# Mutating a helical minibinder against a response regulator domain

This site posed a problem of mixed chemistry. A target helix exposed leucine, valine and methionine side chains, with a histidine among them and charged residues, mostly glutamates, around them. A binder had to cover the greasy surface without stranding the polar groups.

The target was a response regulatory domain-containing protein from Alphaproteobacteria, and the minibinder had 72 residues. None of these binders was made or assayed, so every structure and binding effect here is a prediction.

Target sequence: MPTEKRALVLIVEDEALVRMHGCAVLEGAGFGVLEAGSADEAVGILEQHGDIRLLFSDVDLPGGMTGIELAALVHKRWPGIGLLLTSGHQRPQAADLPDDGLFLRKPWKERDVVDRLRAILDRR

Starting binder: NFDDLSDEEKKEIAEILKEILNLFDAIAEVVKEEYEEAPRKGDTEARSAIKEIIDILYLIYMEIKELRRKLQ

This is the structural model for those sequences.
Amino acid sequence: MPTEKRALVLIVEDEALVRMHGCAVLEGAGFGVLEAGSADEAVGILEQHGDIRLLFSDVDLPGGMTGIELAALVHKRWPGIGLLLTSGHQRPQAADLPDDGLFLRKPWKERDVVDRLRAILDRR
Amino acid sequence: NFDDLSDEEKKEIAEILKEILNLFDAIAEVVKEEYEEAPRKGDTEARSAIKEIIDILYLIYMEIKELRRKLQ
């Protein structure tokens, strides 16, 4: 099959080491990666980059907007973007996620993240 | 065993673990710089070795976070 341009993932994670690990995992799996340390930074990036296909966000973001609130905003403003959320705490209830949002508990395994992002991408 | 520790001892250990997590954040910045530089040098062995370091740092970091959570 012909080569496709790498799917671009925006990772949103406030902890630098966790974000760096996530970036390395996604790059190794063949994704293009943009990173944000906060929900506000993520929104700014989304407004400037029309080619983002996936959002991989921590639920537990500091400041005013949580990762769940970010996912809802993204679903409303950029409905074509696939969503994957992660948290070290309780899993959010299904009603808290947009219709096609998926969830992973931390710590996650590389294969679990990659497989879910690819599944989300395949469903579009 | 956490059951044998006083509340004050748990608090002191949790603060030490917090300081260790802060050191990992500082290490992450240095490791990220080196990871990004390796492709510019064409050094695939260095990039692979740094990725292994990132993976190990992540696992240790997450274990320390879980331990700190249990003390609180």
């Amino acid at each position: 099959m012909p080569t496709e341009k790498r799917a671009l993932v925006l990772i949103v994670e406030d902890e630098a080491l966790v974000r760096m690990h996530g970036c390395a995992v996604l790059e190794g799996a063949g994704f293009g990666v943009l990173e944000a340390g906060s929900a506000d930074e993520a929104v700014g990036i989304l407004e400037q980059h029309g080619d983002i296909r996936l959002l991989f966000s921590d639920v537990d973001l500091p400041g005013g907007m949580t990762g769940i609130e970010l996912a809802a905003l993204v679903h409303k403003r950029w409905p074509g973007i696939g969503l994957l959320l992660t948290s070290g705490h309780q899993r959010p209830q299904a009603a808290d996620l947009p219709d096609d949002g998926l969830f992973l508990r931390k710590p996650w395994k590389e294969r679990d993240v990659v497989d879910r992002l690819r599944a989300i991408l395949d469903r579009r | 065993n956490f059951d044998d520790l006083s509340d004050e001892e748990k608090k002191e250990i949790a603060e030490i673990l917090k300081e260790i997590l802060n050191l990992f954040d500082a290490i992450a910045e240095v490791v990220k710089e080196e990871y990004e530089e390796a492709p510019r040098k064409g050094d695939t062995e260095a990039r692979s070795a740094i990725k292994e370091i990132i993976d190990i740092l992540y696992l240790i970091y997450m274990e320390i976070k879980e331990l700190r959570r249990k003390l609180q």

Binder helices 1 and 2 lay against the target helix carrying L17, V18, M20 and H21. Each trial was built on and compared with the best design so far, called the reference, which was initially the starting binder.

## Trial 1: A28M

Binder A28, in helix 1, rested against target L17. With methionine there, the design underperformed in silico and was dropped. No reliable bound arrangement emerged, suggesting that the space fitted a methyl group but not a long side chain.

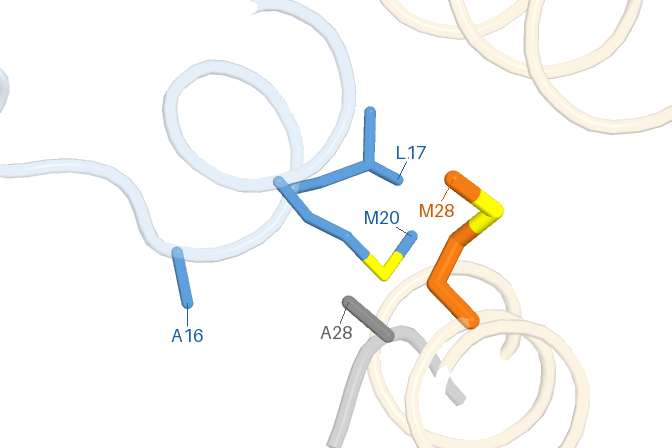
A28M beside target A16, L17 and M20, with the old side chain in gray, the new one in orange and target residues in blue. Throughout, dashed lines are the polar contacts of just the one model drawn; the text goes by what most predictions agree on, which may be fewer bonds.

## Trial 2: D55T

In binder helix 2, D55 hydrogen-bonded to target H21. Threonine left the modelled interaction about as strong, and the reference stayed. T55 only grazed H21, and binder Y58 lost its contact with target L17. The hydrogen bond apparently added little, perhaps because water could replace it.

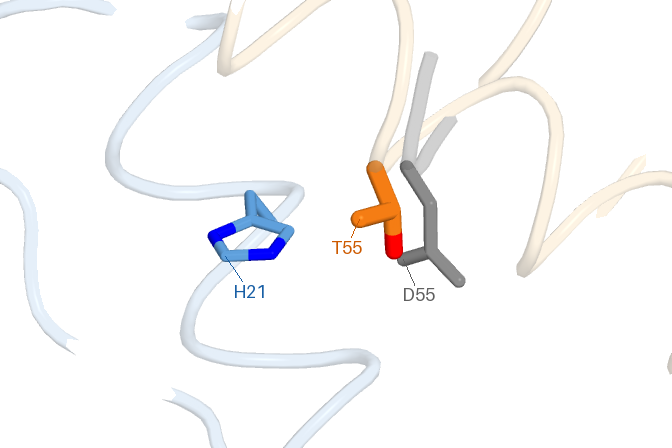
D55T next to target H21.

## Trial 3: F24W, A28W, I54T and D55Q

Binder F24 and A28 both touched target L17, while I54 covered target M20 and H21, and D55 hydrogen-bonded to H21. The combination underperformed by a wide margin in silico and was discarded. It could not be placed on the target with confidence. Crowding by two tryptophans was plausible, but no single mutation could be blamed.

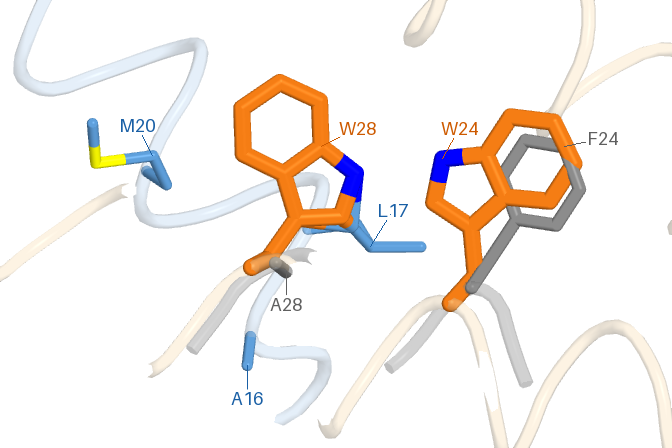
A28W and F24W near target A16, L17 and M20.

## Trial 4: L57F

Binder L57, in helix 2, only brushed target L17. The modelled interaction got weaker with phenylalanine, so leucine stayed. F57 did pack against L17, and binder A28 reached target A16, but binder Y58 lost L17. The ring may have displaced useful packing as it added its own.

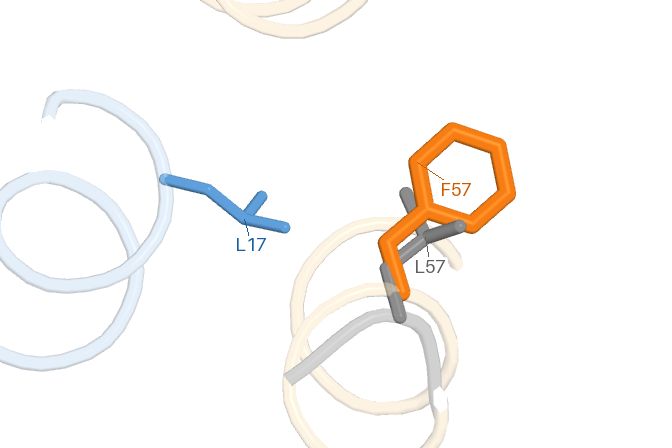
L57F alongside target L17.

## Trial 5: D25N

Binder D25, in helix 1, had no consistent contact with the target. The asparagine variant outperformed the reference in silico and replaced it. N25 hydrogen-bonded to the backbone of target A16 and L17 and packed against A16. Binder A28 also gained target M20, and binder I54 gained target A24. The amide could suit the exposed backbone at the start of the target helix, while removing a negative charge near target E15 probably helped.

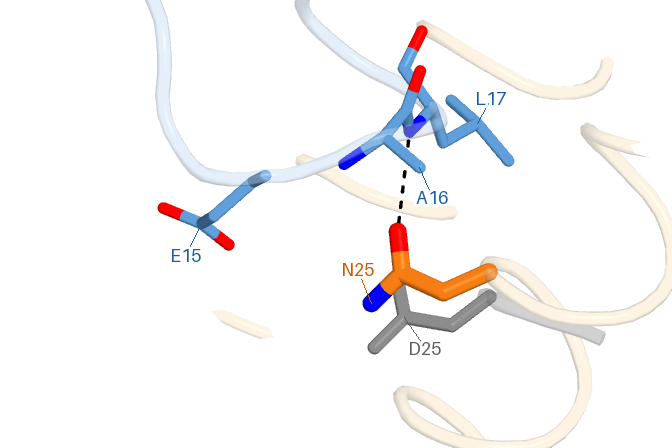
D25N with target E15, A16 and L17.

## Trial 6: P39K

Binder P39, also in helix 1, made no lasting target contact. Lysine made the modelled interaction stronger and was carried forward. K39 formed a salt bridge with target E27, although the new packing of N25 and I54 faded and binder E36 now lay near E27 instead of target E35. Charge pairing could explain the gain, as could removing a proline from a helix.

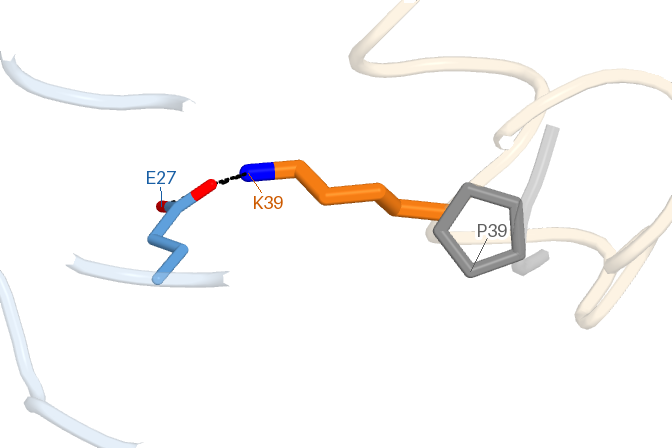
P39K and target E27.

## Trial 7: N25Y

In this reference, binder N25 hydrogen-bonded to the backbone of target L17. Tyrosine underperformed in silico and was not kept. Y25 found no stable contact, so the bulky ring apparently gave up the hydrogen bond and offered nothing in return.

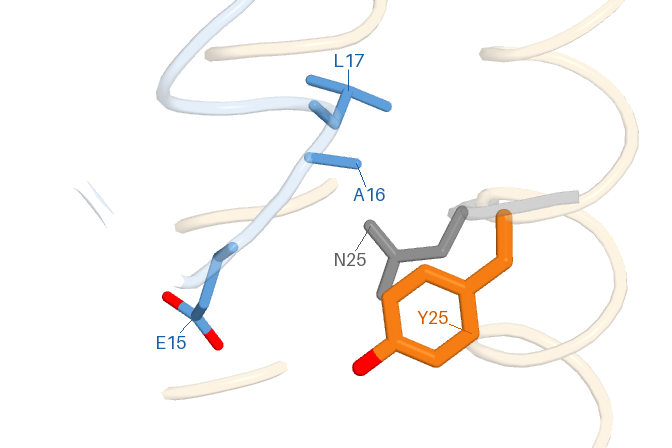
N25Y near target E15, A16 and L17.

## Trial 8: N25K

Lysine next replaced the same binder asparagine, the partner of the target L17 backbone. The modelled interaction was essentially unchanged, and N25 stayed. K25 also lacked a stable contact, while binder R47 paired with target E27 and binder E36 moved away from that glutamate. The backbone hydrogen bond was therefore not indispensable. A positive charge near target E15 may have compensated in a way that tyrosine could not.

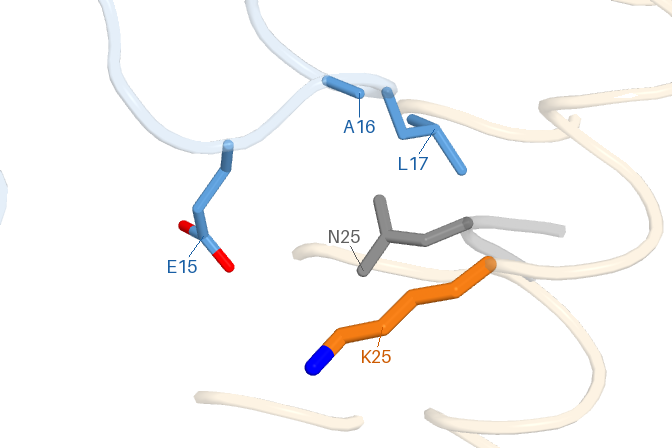
N25K near target E15, A16 and L17.

## Trial 9: F24R

Binder F24 lay against target L17. With arginine, the modelled interaction got much weaker, and the mutation was rejected. No dependable complex was predicted. A charged group was probably a poor cover for leucine, and losing the ring may also have loosened the binder's own core.

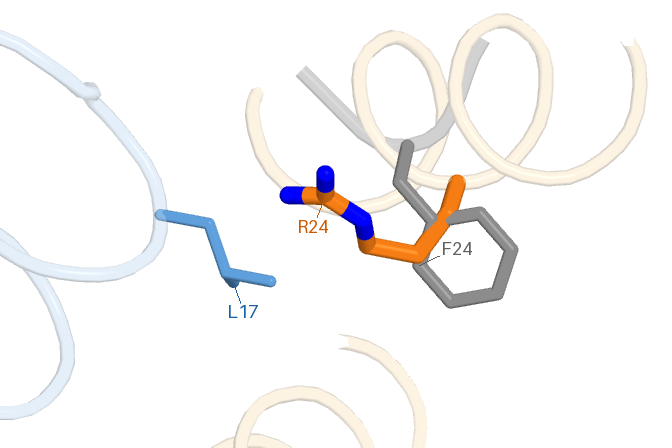
F24R beside target L17.

## Trial 10: I50V, I54A, Y61F and R69H

All four positions lay in binder helix 2. I50 and R69 had no regular target contacts, and I54 touched target M20 and H21. Y61 packed against target E15, L17 and V18 and hydrogen-bonded to E15. Together, the mutations outperformed the reference in silico, and all were kept.

V50 still made no regular contact, A54 retained M20, F61 kept the packing without the hydrogen bond, and H69 reached target H89. Binder N25 gained a hydrogen bond to E15 and, along with A28, packed against target A16. Binder K32, Y58 and K65 lost packing against target M20, L17 and E15, respectively. Smaller side chains may have let the helices settle differently, but the credit could not be divided.

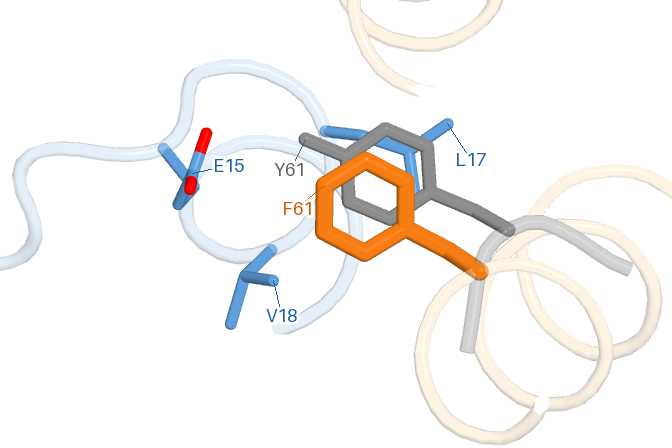
Y61F against target E15, L17 and V18.

## Trial 11: K39A

Binder K39 formed a salt bridge with target E27. Alanine performed about equally in silico, and lysine remained in the reference. The bridge vanished, as did the close approach of binder E36 to E27. Those effects may have cancelled, or the earlier gain may have come mostly from removing proline.

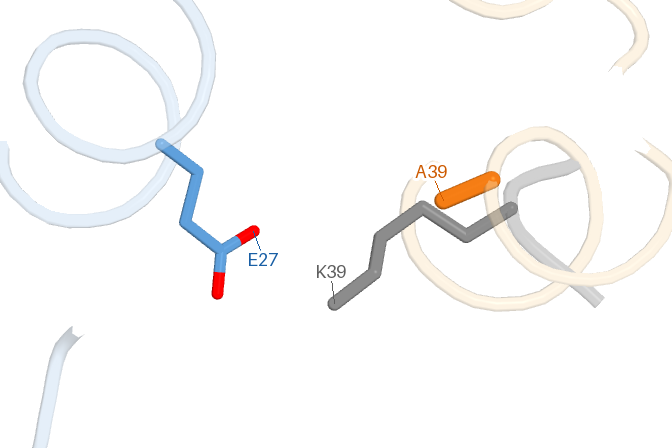
K39A and target E27.

## Trial 12: A28H

By now, binder A28 touched target A16, L17 and M20. Histidine underperformed badly in silico and was set aside. H28 touched the same residues, and binder K32, Y35 and D55 gained contacts with target M20, E27 and H21, respectively. However, binder N25 lost its hold on target E15 and A16. As with methionine, extra bulk seemed the likely problem, here perhaps wedging helix 1 away from the start of the target helix.

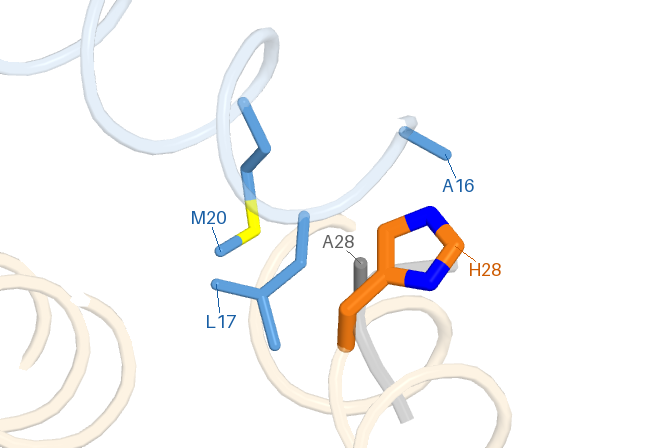
A28H among target A16, L17 and M20.

## Trial 13: K65Y

Binder K65, in helix 2, paired its charge with target E15. Tyrosine made no appreciable difference to the modelled interaction and was not adopted. Y65 only skimmed target E15 and H89. The lost salt bridge was probably worth little at the edge of the site, where water screens charges.

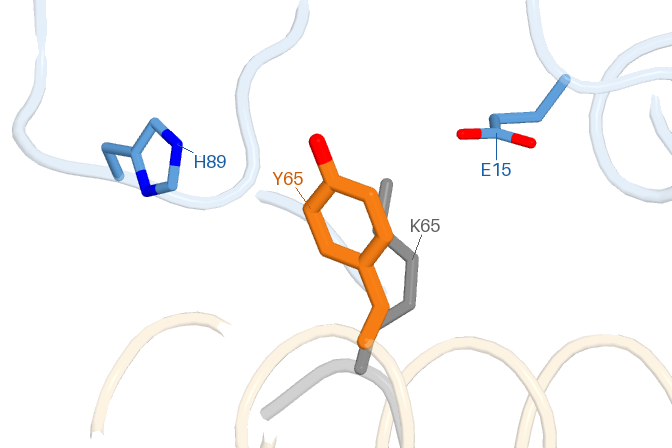
K65Y near target E15 and H89.

## Trial 14: Y58M

Binder Y58 nestled against target V18, H21, P107 and W108 and hydrogen-bonded to the W108 backbone. The modelled interaction became far weaker with methionine, so tyrosine stayed. M58 touched target L17, V18 and H21 but no longer engaged the loop carrying P107 and W108. Binder Y35 gained target M20, while binder N25 lost target E15 and A16. Tyrosine's broad ring and hydroxyl probably tied the target helix and loop together in a way that a flexible chain could not.

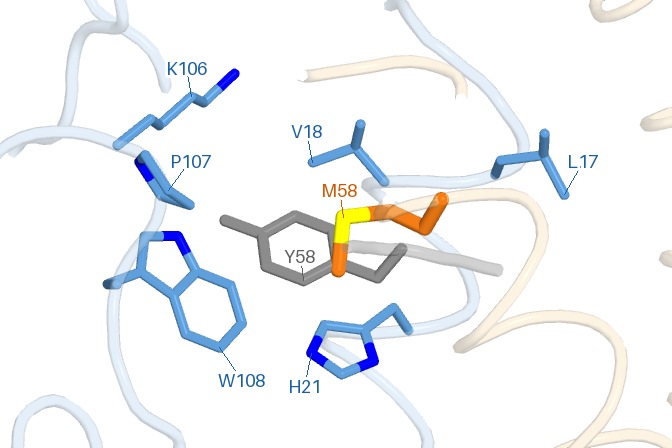
Y58M with target L17, V18, H21, K106, P107 and W108.

## Trial 15: V31L

In binder helix 1, V31 sat against target M20. Leucine strengthened the modelled interaction, and this design became the reference. L31 kept that contact, and binder K32 and Y35 joined it around M20 as A28 let go. Y35 also hydrogen-bonded to target E27. Leucine's longer reach and greater helix preference may both have improved the fit around the methionine.

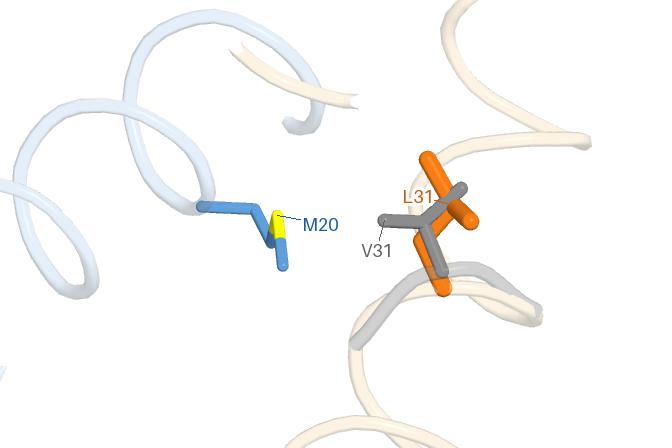
V31L against target M20.

## Trial 16: E29Q, Y58P, E66K and H69E

Binder E29 lightly touched target A16 and R19, E66 grazed target H89, and H69 packed against H89. Binder Y58 spanned target V18, H21, P107 and W108. In silico, this set greatly underperformed the reference and was dropped. It yielded no trustworthy binding geometry. Proline within helix 2 was the obvious suspect, although three charge changes came with it.

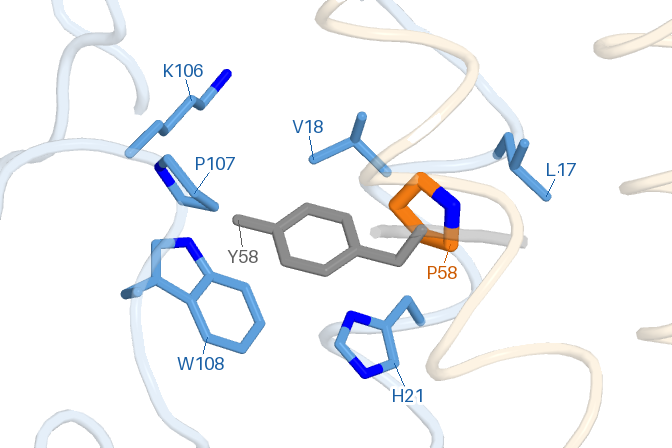
Y58P near target L17, V18, H21, K106, P107 and W108.

## Trial 17: F61M

Binder F61 covered target E15, L17 and V18. Methionine weakened the modelled interaction and was not retained. M61 held only L17, and binder N25 again lost target E15 and A16. Since tyrosine and phenylalanine had both covered the whole patch, an aromatic ring seemed to matter more than hydrophobicity alone.

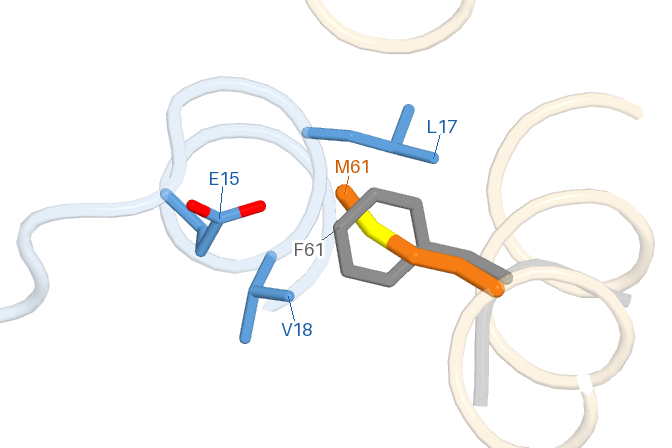
F61M beside target E15, L17 and V18.

## Trial 18: V50S

Binder V50 made only glancing contact with target M20. The serine variant roughly matched the reference in silico, and valine stayed. S50 was just as peripheral, which probably explained why a small polar group was tolerated.

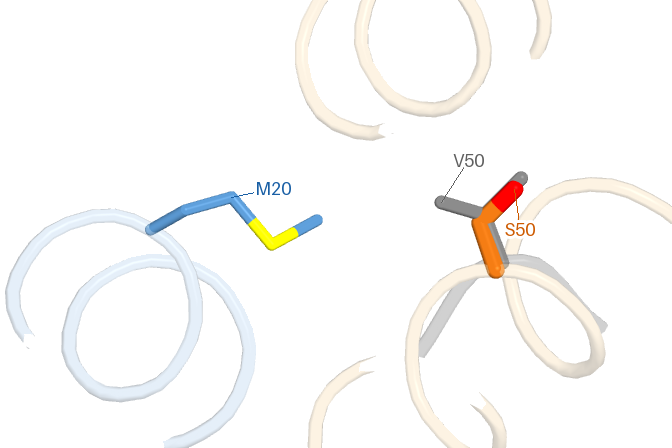
V50S near target M20.

## Trial 19: Y58P

Proline alone now replaced binder Y58, which packed against target V18, H21, P107 and W108 and bonded to the W108 backbone. The modelled interaction got far weaker, and the reference stood. Again no credible complex emerged, so this mutation was enough to reproduce the outcome of trial 16. Proline removed the ring and hydroxyl, and probably distorted helix 2 as well.

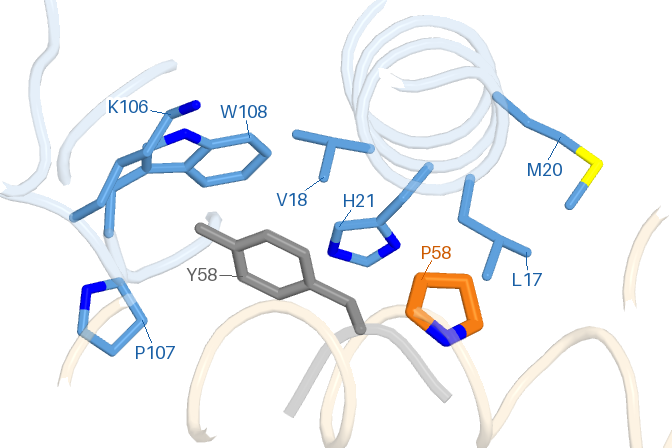
Y58P with target L17, V18, M20, H21, K106, P107 and W108.

## The final design

The best design came from trial 15 and carried D25N, V31L, P39K, I50V, I54A, Y61F and R69H. It far outperformed the starting binder in silico, with a confidently predicted interface.

Final binder: NFDDLSDEEKKEIAEILKEILNLFNAIAEVLKEEYEEAKRKGDTEARSAVKEIADILYLIFMEIKELRHKLQ

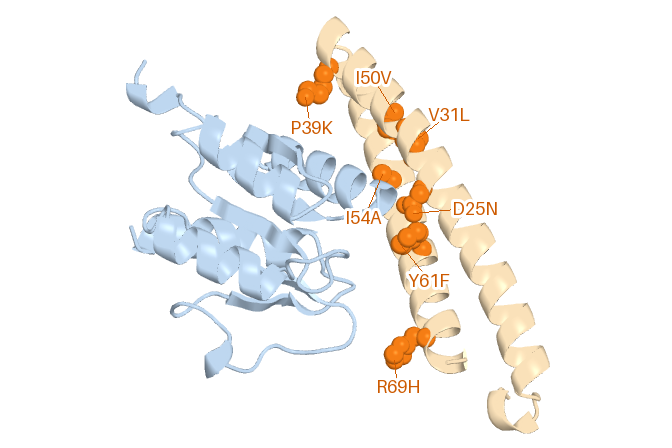
The whole final complex, with the target in pale blue, the binder in pale orange and side chains that differ from the start as orange spheres.

## What this target wants from a binder

The predictions favored close nonpolar packing over target L17, V18 and M20. On the binder, that meant tyrosine at 58 to reach the target's P107 and W108 loop, an aromatic ring at 61, phenylalanine at 24 and leucine at 31. Alanine was preferred at 28, and leucine over phenylalanine at 57. At 25, asparagine suited the start of the target helix, with lysine about as good.

Polar contacts at binder positions 39, 55 and 65 could each be given up with little predicted cost, and position 50 tolerated serine. The predictions argued against bulk at 28, arginine at 24, aspartate or tyrosine at 25, methionine at 58 or 61, and proline at 39 or, especially, 58.